# Nanobody mutations against a phage N-6-adenine-methyltransferase

The site on this phage N-6-adenine-methyltransferase consists mostly of loops, with prolines and aromatic rings lying among acidic side chains. The chemical problem is to cover the nonpolar surface without stranding charges or backbone groups that would otherwise bond to water.

Target sequence: MQGKRERYWLTPPELYNTLDAEFHFDFDPCPHPQPEGFNSLTIPWGNMNYCNPPFRKTDGNTVGPTAFVRKAIEEQKNGNSTVLIIPAQSYINLLLEAGAELRPAGRTRFLEVDTREPLKGPSPTIIAILRGNE

Starting nanobody: DVQLVESGGGLVQAGGSLGLSCAASGTISRINLMGWYRQAPGKQREMVATSGPSGSAYYADSAKGRFTISRDNAKNTVYLQMNSLKPEDTAVYYCNYYRTTGSEPSEDYWGQGTQVTVSS

Co-folded model of the target and the binder:
Amino acid sequence: MQGKRERYWLTPPELYNTLDAEFHFDFDPCPHPQPEGFNSLTIPWGNMNYCNPPFRKTDGNTVGPTAFVRKAIEEQKNGNSTVLIIPAQSYINLLLEAGAELRPAGRTRFLEVDTREPLKGPSPTIIAILRGNE
Amino acid sequence: DVQLVESGGGLVQAGGSLGLSCAASGTISRINLMGWYRQAPGKQREMVATSGPSGSAYYADSAKGRFTISRDNAKNTVYLQMNSLKPEDTAVYYCNYYRTTGSEPSEDYWGQGTQVTVSS
């Protein structure tokens, strides 16, 4: 337990399934655990991406949410859509300038990846929808 | 869960070509990565190429320009075309299927491996 990188937070099944029913995701640039050699920042994404990035850098994770938000905007210019789960206090201007639709994440408690137990309090997150440009 | 069946390995002379295939069956997720890893004797297993469902591909530096990964999603099959083979490409090649749902930790599955031997 001690010495592991900072936790990824898993989307609760009801929230994830609701989003997936609407958007039909075909790529996850932030899988946890990350596969060996996988770096989604350097490859094209899918057509409808689900992106729940790590919320901060750690020793085992040298990138935070900013890199994934900027990559999603780059993918948007290539016609690829992304649904982002991001910290509520960050990226609002950047995402609105990119044309994102913003939604509240509600009173959702994200899950601790190792225990699958809900976090103790609501996460300060929003859902941002970047639809691919034609 | 997921079962993987590899084929296409064998012996080839340097400069030659081989095609590998790997079919996945069982509980197939919409979000997945399929790819090829290899392990030479006494070495750690290393990624060679990985592909997502929409056809995006990622290659190790050692494979770039010589190897091509492709997918047939209707058959849940991934292919690796290996050209300009070198003796240092000699290894057991393993198919990998990486499953995620976004609300659960990801899991991976491995094939049995197929031997590729490149003679000088």
């Amino acid at each position: 337990m001690q010495g592991k990188r900072e936790r990824y937070w898993l989307t609760p099944p009801e929230l994830y399934n609701t989003l997936d029913a609407e958007f039909h995701f075909d790529f996850d640039p932030c899988p946890h655990p990350q596969p060996e050699g996988f770096n989604s920042l350097t490859i094209p994404w899918g057509n409808m991406n689900y992106c729940n990035p790590p919320f901060r850098k750690t020793d085992g994770n040298t990138v935070g949410p900013t890199a994934f938000v900027r990559k999603a905007i780059e993918e948007q210019k290539n016609g690829n859509s992304t649904v982002l789960i991001i910290p509520a206090q960050s990226y609002i201007n950047l995402l609105l300038e990119a044309g994102a639709e913003l939604r509240p994440a509600g009173r959702t408690r994200f899950l601790e990846v190792d225990t699958r137990e809900p976090l103790k309090g609501p996460s300060p997150t929003i859902i941002a929808i970047l639809r691919g440009n034609e | 869960d997921v079962q993987l069946v590899e084929s296409g390995g064998g012996l080839v002379q340097a400069g030659g070509s081989l095609g590998l295939s790997c079919a996945a069956s069982g509980t197939i997720s919409r979000i997945n990565l399929m790819g090829w890893y290899r392990q030479a004797p006494g070495k750690q297993r290393e990624m060679v190429a990985t592909s997502g469902p929409s056809g995006s591909a990622y290659y190790a530096d050692s494979a770039k320009g010589r190897f091509t990964i492709s997918r047939d999603n209707a058959k849940n099959t991934v292919y690796l075309q290996m050209n300009s083979l070198k003796p240092e490409d000699t290894a057991v090649y393993y198919c990998n299927y990486y499953r995620t749902t976004g609300s659960e930790p990801s899991e991976d599955y491995w094939g049995q491996g197929t031997q590729v031997t490149v003679s000088s």

All structures and binding effects here are computed, not measured. Numbering is sequential along each chain and follows no antibody scheme. Each trial mutates the parent, the best design so far, which is replaced only when a variant is predicted to improve on it.

## Trial 1: P105W

Binder Pro105, in CDR3, rests against target Leu10, Val113 and Arg116. The P105W variant is predicted to bind less strongly than the parent. No reliable pose emerges, but the indole may be too large, or the loop may need proline's rigidity.

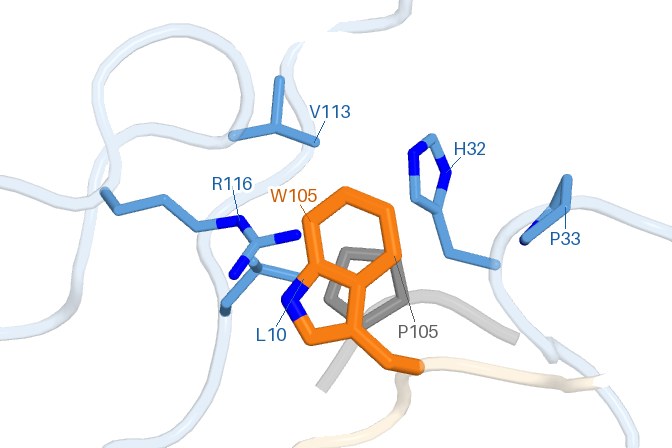
P105W near target Leu10, Val113 and Arg116, with the old side chain gray, the new one orange and target residues blue. Here and below, any dashes link polar atoms that lie close in one sampled model; a bond that most other predictions lack is treated as absent in the text.

## Trial 2: I31V and E104Q

Binder Ile31, in CDR1, lies along target Phe25 through Asp28, and Glu104, in CDR3, touches target Arg116. The pair is predicted to outperform the parent and is carried forward.

Both new residues keep those contacts. Elsewhere, binder Met47 gains a backbone hydrogen bond to target Glu36, while binder Ser54 bonds to target Asp26 and touches Gly46. The shorter valine may let the nanobody settle differently, though neither mutation can be credited alone.

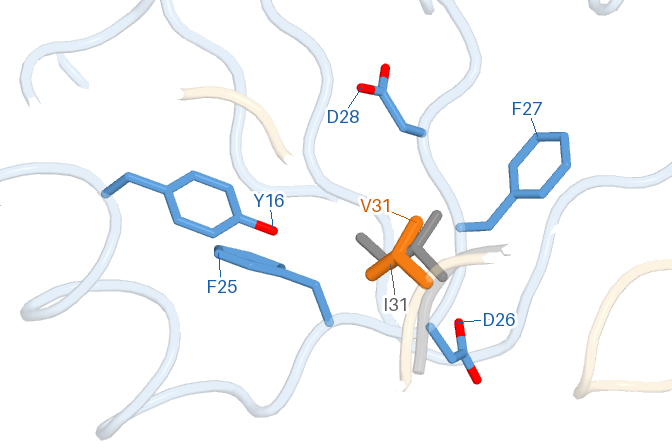
I31V beside target Phe25, Asp26, Phe27 and Asp28.

## Trial 3: S103E

Binder Ser103, in CDR3, sits against the target's helical Pro13 and Tyr16. S103E behaves as a severely compromised binder in the prediction. Its placement is uncertain; plausibly, a longer, charged side chain is costly to bury against these rings.

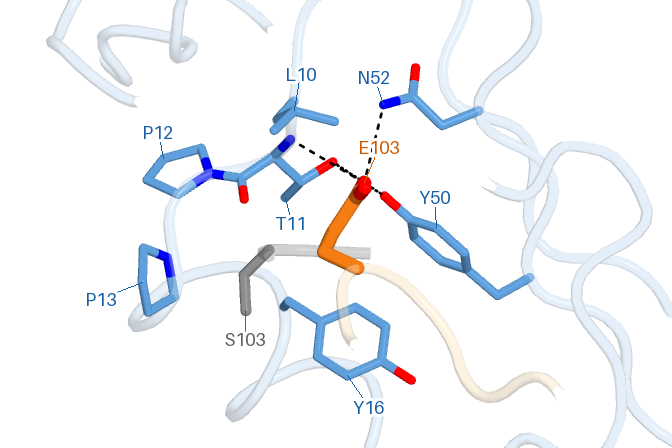
S103E near target Pro13 and Tyr16.

## Trial 4: L33F

Binder Leu33, in CDR1, contacts target Phe38. The prediction is that L33F weakens binding.

The ring keeps target Phe38 and adds Phe27 and Pro31. However, binder Val31 leaves target Phe25, and the hydrogen bonds from binder Met47 and Ser54 disappear. The extra bulk seems to gain local packing by displacing its neighbours.

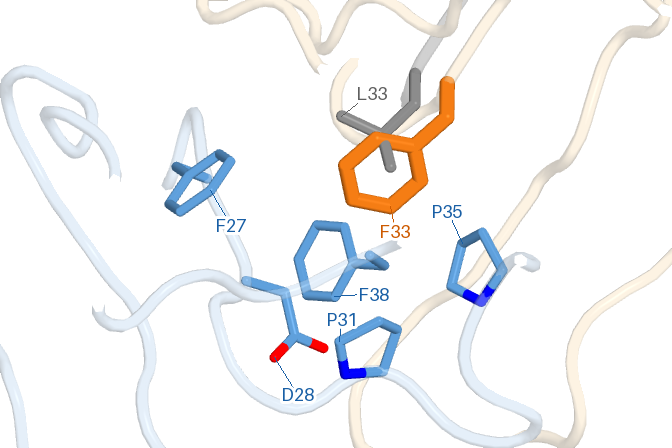
L33F among target Phe27, Pro31 and Phe38.

## Trial 5: S106M

Binder Ser106, in CDR3, hydrogen-bonds to the backbone of target His32 through both its own backbone and its hydroxyl. The S106M variant is predicted to bind far less strongly than the parent.

Methionine trades these bonds for contact with target Pro33, and binder Pro105, Met47 and Ser54 also lose contacts. A small hydroxyl side chain probably lets the backbones approach closely enough to pair.

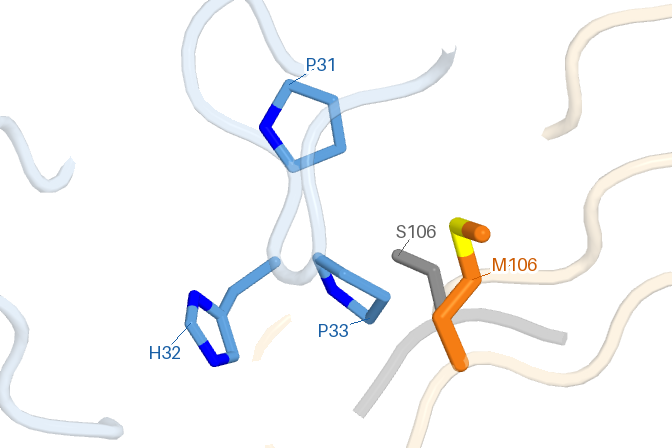
S106M beside target Pro31, His32 and Pro33.

## Trial 6: Y98H

Binder Tyr98, in CDR3, lies against target Pro31 and Pro35 and hydrogen-bonds to the backbone of Pro33. In predicted standing, Y98H roughly matches the parent and is not kept.

Histidine retains the bond and the Pro35 contact. Binder Tyr37 replaces Met47 in bonding to target Glu36, while binder Ser54 loses contacts. A smaller ring appears adequate here.

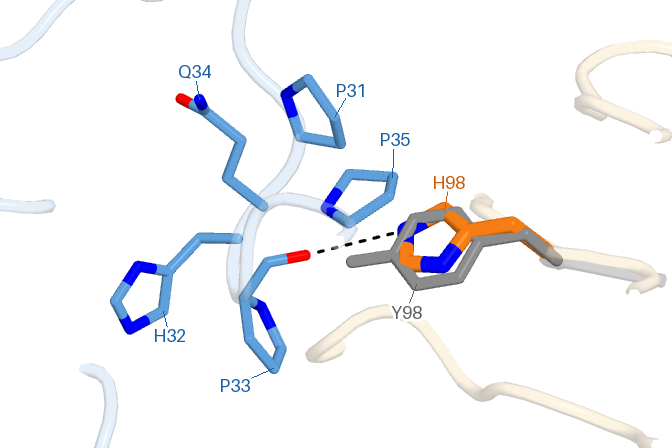
Y98H near target Pro31, Pro33 and Pro35.

## Trial 7: P105R and S106V

In the parent, Pro105 touches target Leu10 and Arg116, and Ser106 bonds to target His32. The double mutant is modelled as a much poorer binder. It has no dependable pose. The new arginine may repel target Arg116, and valine lacks serine's hydroxyl, but their effects cannot be separated.

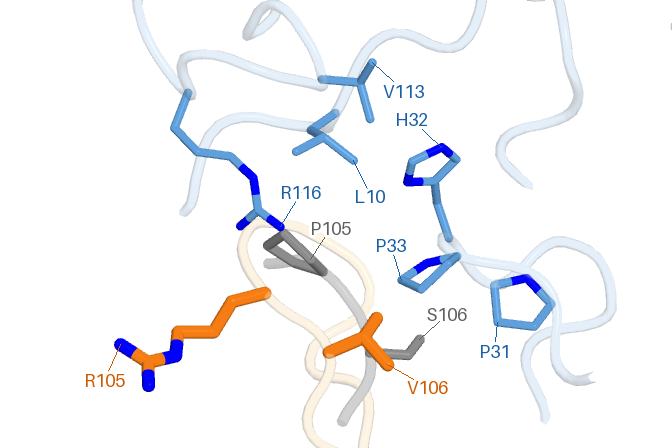
P105R and S106V near target Leu10, His32 and Arg116.

## Trial 8: P105T

Threonine replaces binder Pro105, which leans on target Leu10 and Arg116. P105T is expected to weaken binding greatly.

Threonine hydrogen-bonds to Arg116 but leaves Leu10, and binder Ser54 loses its bond to target Asp26. A new polar contact apparently cannot replace proline's nonpolar packing and backbone restraint.

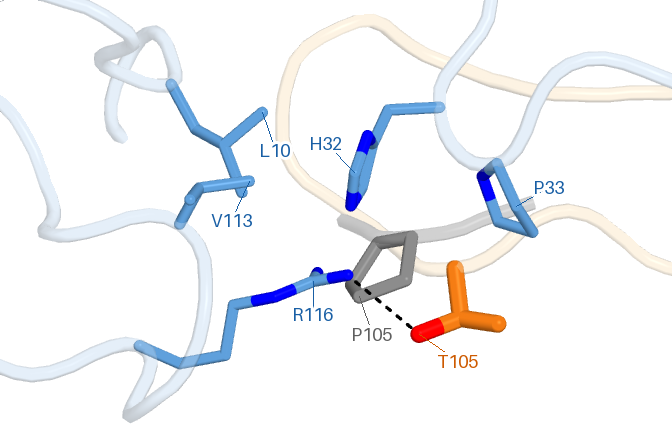
P105T near target Leu10, Val113 and Arg116.

## Trial 9: Y98R and S106E

Binder Tyr98 and Ser106 engage the same target loop, bonding to its backbone at Pro33 and His32 respectively. This variant is computed to bind far less strongly than the parent.

Arginine preserves the Pro33 bond and touches target Pro35, but glutamate only grazes His32 and Pro33. Binder Tyr58 gains contact with target Asn39 and Ser40. Losing the serine's bonds is a likely cause, as with S106M, although arginine may contribute.

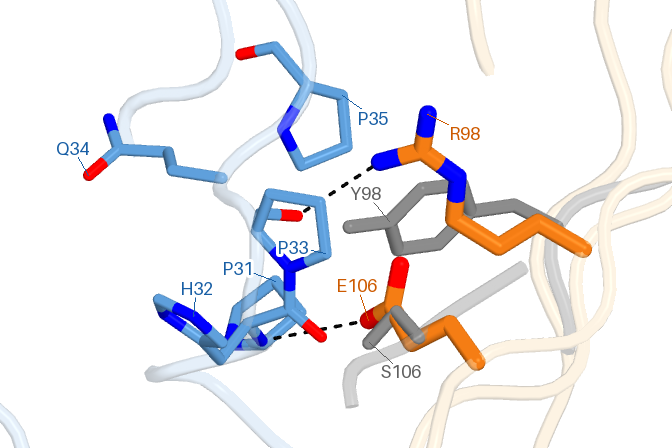
Y98R and S106E along target Pro31 through Pro35.

## Trial 10: Y98R and G102L

Binder Tyr98 covers target Pro31 and Pro35, while Gly102, also in CDR3, pairs backbone to backbone with target Thr11. The combination is predicted to underperform the parent by a wide margin. The complex is too uncertain to assign contacts. Leucine could crowd the backbone pairing, and losing the aromatic ring could also matter.

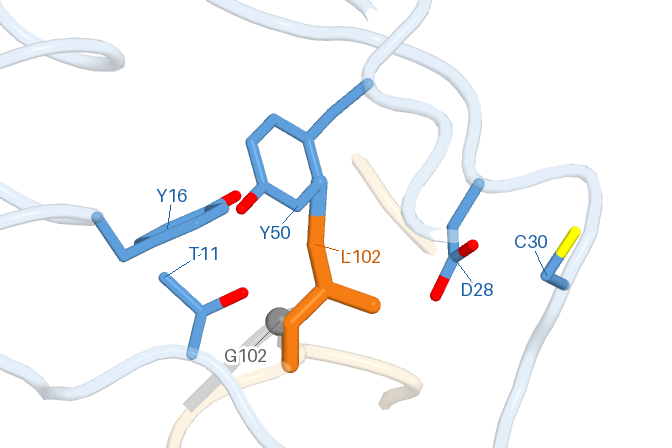
G102L near target Thr11, Tyr16 and Tyr50.

## Trial 11: V31W and G102L

Binder Val31 lines target Phe25 through Asp28, and binder Gly102 bonds to target Thr11. The variant is modelled as a badly compromised binder. No trustworthy pose results. Both mutations add bulk at existing contacts, so either could obstruct the fit.

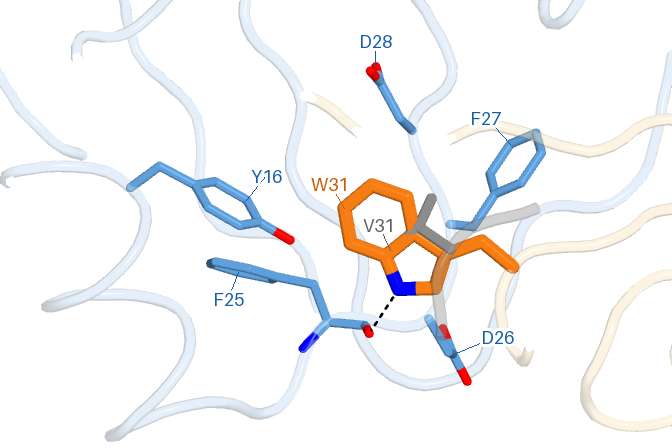
V31W beside target Phe25 through Asp28.

## Trial 12: R30Y

Binder Arg30, in CDR1, forms a salt bridge with target Asp20 and lies against His24 and Phe25. The prediction is that R30Y sharply weakens binding. The nanobody cannot be placed with confidence. Neutral tyrosine cannot form the salt bridge, which suggests that this charge pair helps anchor CDR1.

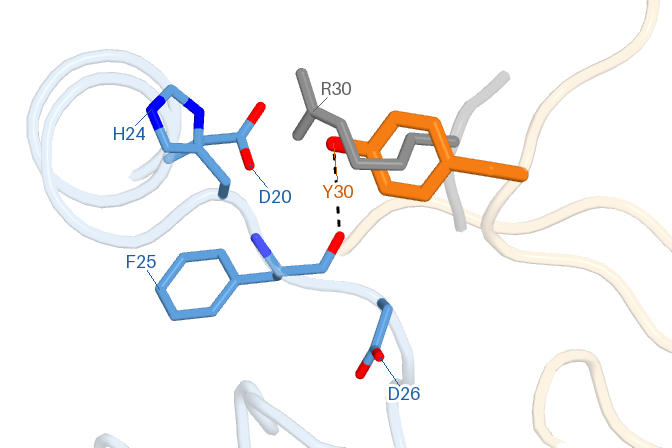
R30Y near target Asp20, His24 and Phe25.

## Trial 13: L33F and S106P

Binder Leu33 touches target Phe38, and binder Ser106 bonds to target His32. The variant is predicted to bind much less strongly than the parent.

Phenylalanine moves to target Phe27 and Trp45. Proline contacts target Pro31 through Pro33, but has neither an amide hydrogen nor a hydroxyl, and the His32 bonds vanish. Both mutations probably contribute, since L33F is unfavorable alone.

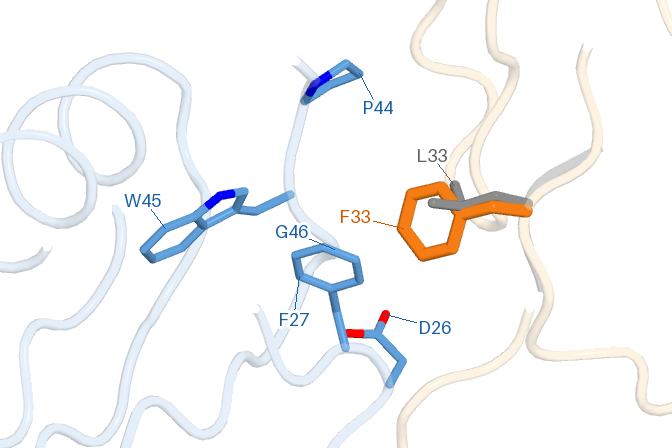
L33F near target Phe27 and Trp45, with the old binder laid onto the new pose.

## Trial 14: Y98W

Tryptophan replaces binder Tyr98, which meets target Pro31, Pro35 and the backbone of Pro33. In computed standing, Y98W is about level with the parent and is not kept.

The indole lies along target Pro33, Gln34 and Pro35 without the hydrogen bond, while binder Ser106 gains one to Pro33. Ring packing may matter more here than tyrosine's hydroxyl.

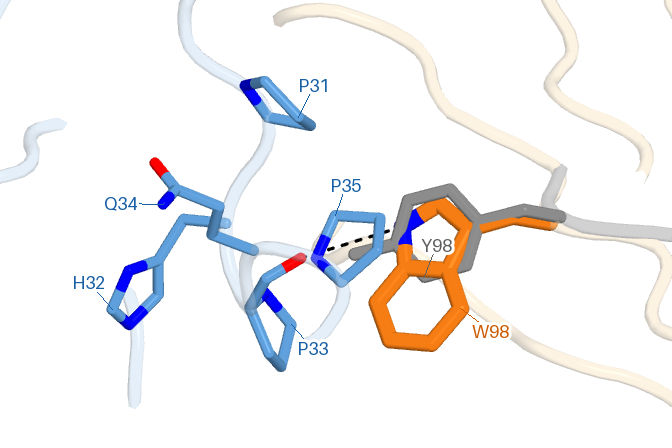
Y98W beside target Pro33, Gln34 and Pro35.

## Trial 15: P53R and Y98F

Binder Pro53, in CDR2, only brushes target Asp26, while binder Tyr98 contacts target Pro31, Pro33 and Pro35. The variant behaves as an improved binder in the prediction and becomes the parent.

Arginine settles against Asp26, and phenylalanine covers target Pro31, Gln34 and Pro35. Binder Tyr37 and Ser106 gain bonds to the target backbone at Glu36 and Pro33, as those from binder Met47 and Ser54 disappear. Positive charge near Asp26 may help, though no salt bridge is modelled and neither mutation is tested alone.

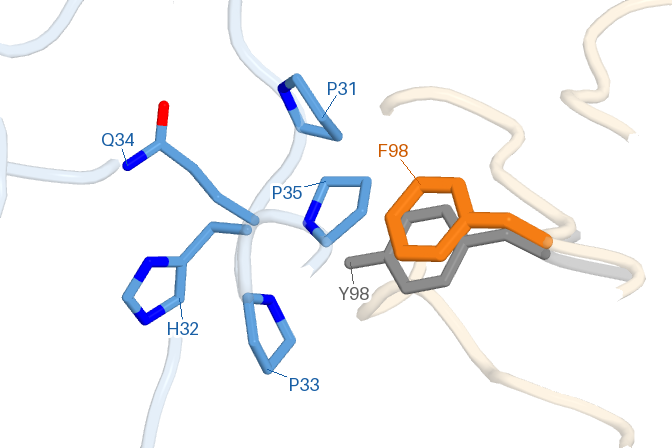
Y98F beside target Pro31, Gln34 and Pro35.

## Trial 16: S103L

Leucine replaces binder Ser103 against target Pro13 and Tyr16. S103L is expected to weaken binding.

Leucine keeps both contacts, and binder Met47 and Tyr58 gain others, but binder Gly102 and Tyr37 lose their bonds to the target backbone. Taken with S103E, this suggests limited room, whatever the charge.

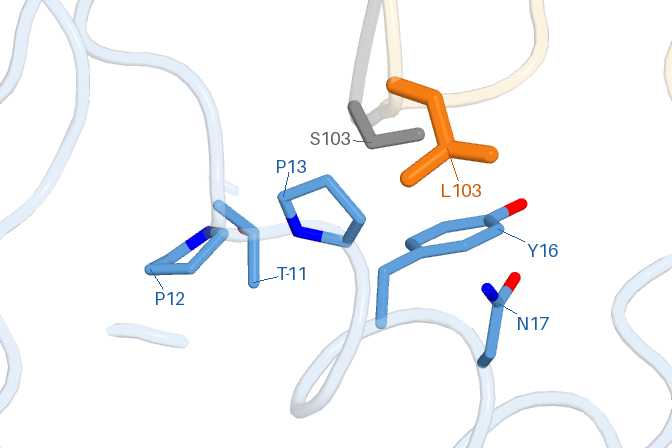
S103L near target Thr11, Pro13 and Tyr16.

## Trial 17: G102T

Binder Gly102 holds target Thr11 through a backbone hydrogen bond. The G102T variant is predicted to bind less strongly than the parent.

Threonine keeps that bond and adds packing with target Thr11, Tyr16 and Tyr50, but binder Thr101 and Ser103 both leave Tyr16. The added side chain seems to push its neighbours off the ring.

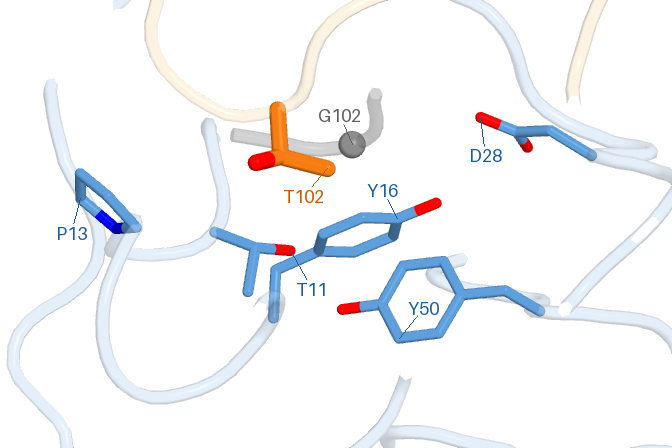
G102T among target Thr11, Tyr16 and Tyr50.

## Trial 18: G52L

Binder Gly52, in CDR2, has no consistent contact with the target. G52L is predicted to outperform the parent and is kept.

Leucine reaches target Phe27 and Trp45. Binder Ser56 and Tyr58 lose contact with target Pro44 and Phe38 respectively, but filling unused space beside aromatic rings probably outweighs this.

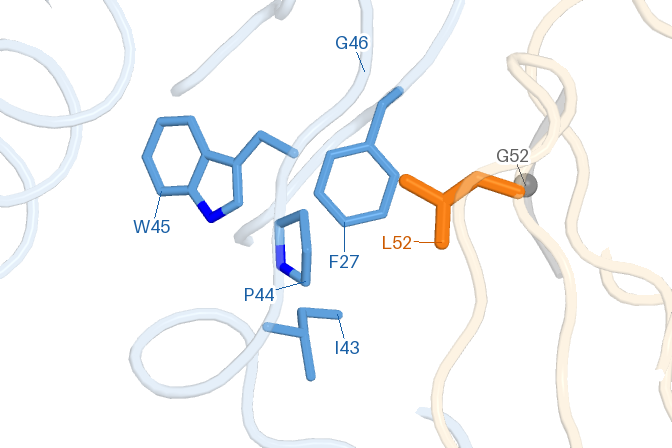
G52L beside target Phe27 and Trp45.

## What the target wants from a binder

The best design carries I31V, G52L, P53R, Y98F and E104Q. It is predicted to bind far better than the starting nanobody, and its interface is modelled with confidence.

Final sequence: DVQLVESGGGLVQAGGSLGLSCAASGTISRVNLMGWYRQAPGKQREMVATSLRSGSAYYADSAKGRFTISRDNAKNTVYLQMNSLKPEDTAVYYCNYFRTTGSQPSEDYWGQGTQVTVSS

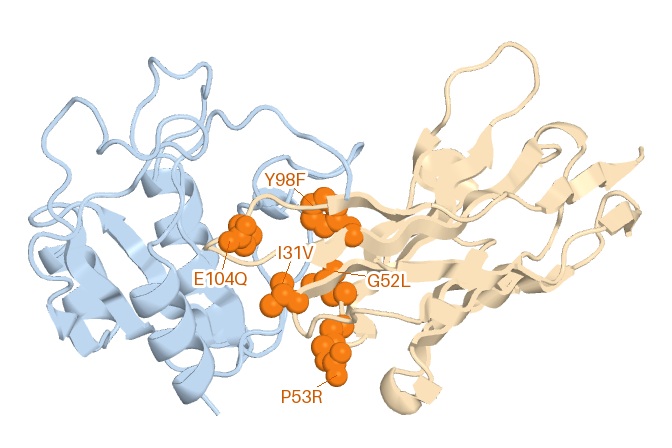
The final complex, with the target pale blue, the binder pale orange and the mutated side chains as orange spheres.

The predictions favor a CDR3 that fits closely against the target backbone. Binder Gly102 pairs with target Thr11, and binder Ser106 bonds to target His32 and Pro33. Between them, a small Ser103 suits target Pro13 and Tyr16, and a rigid Pro105 suits target Leu10. Binder position 98 accepts several aromatic rings against the proline-rich loop.

In CDR1, the predictions favor Arg30 opposite target Asp20, with modest aliphatic residues at 31 and 33 against target Phe25, Phe27 and Phe38. In CDR2, they favor leucine at 52 against target Phe27 and Trp45, the only gain traced to a single mutation. Binder Arg53 beside target Asp26 is supported only as part of a pair.

The changes to avoid are removing the binder's Arg30 charge, replacing Pro105 or Ser106, and enlarging positions 33, 102 or 103. Added bulk appears to improve predicted binding where it fills vacant nonpolar space, and to weaken it where it disturbs an already close fit.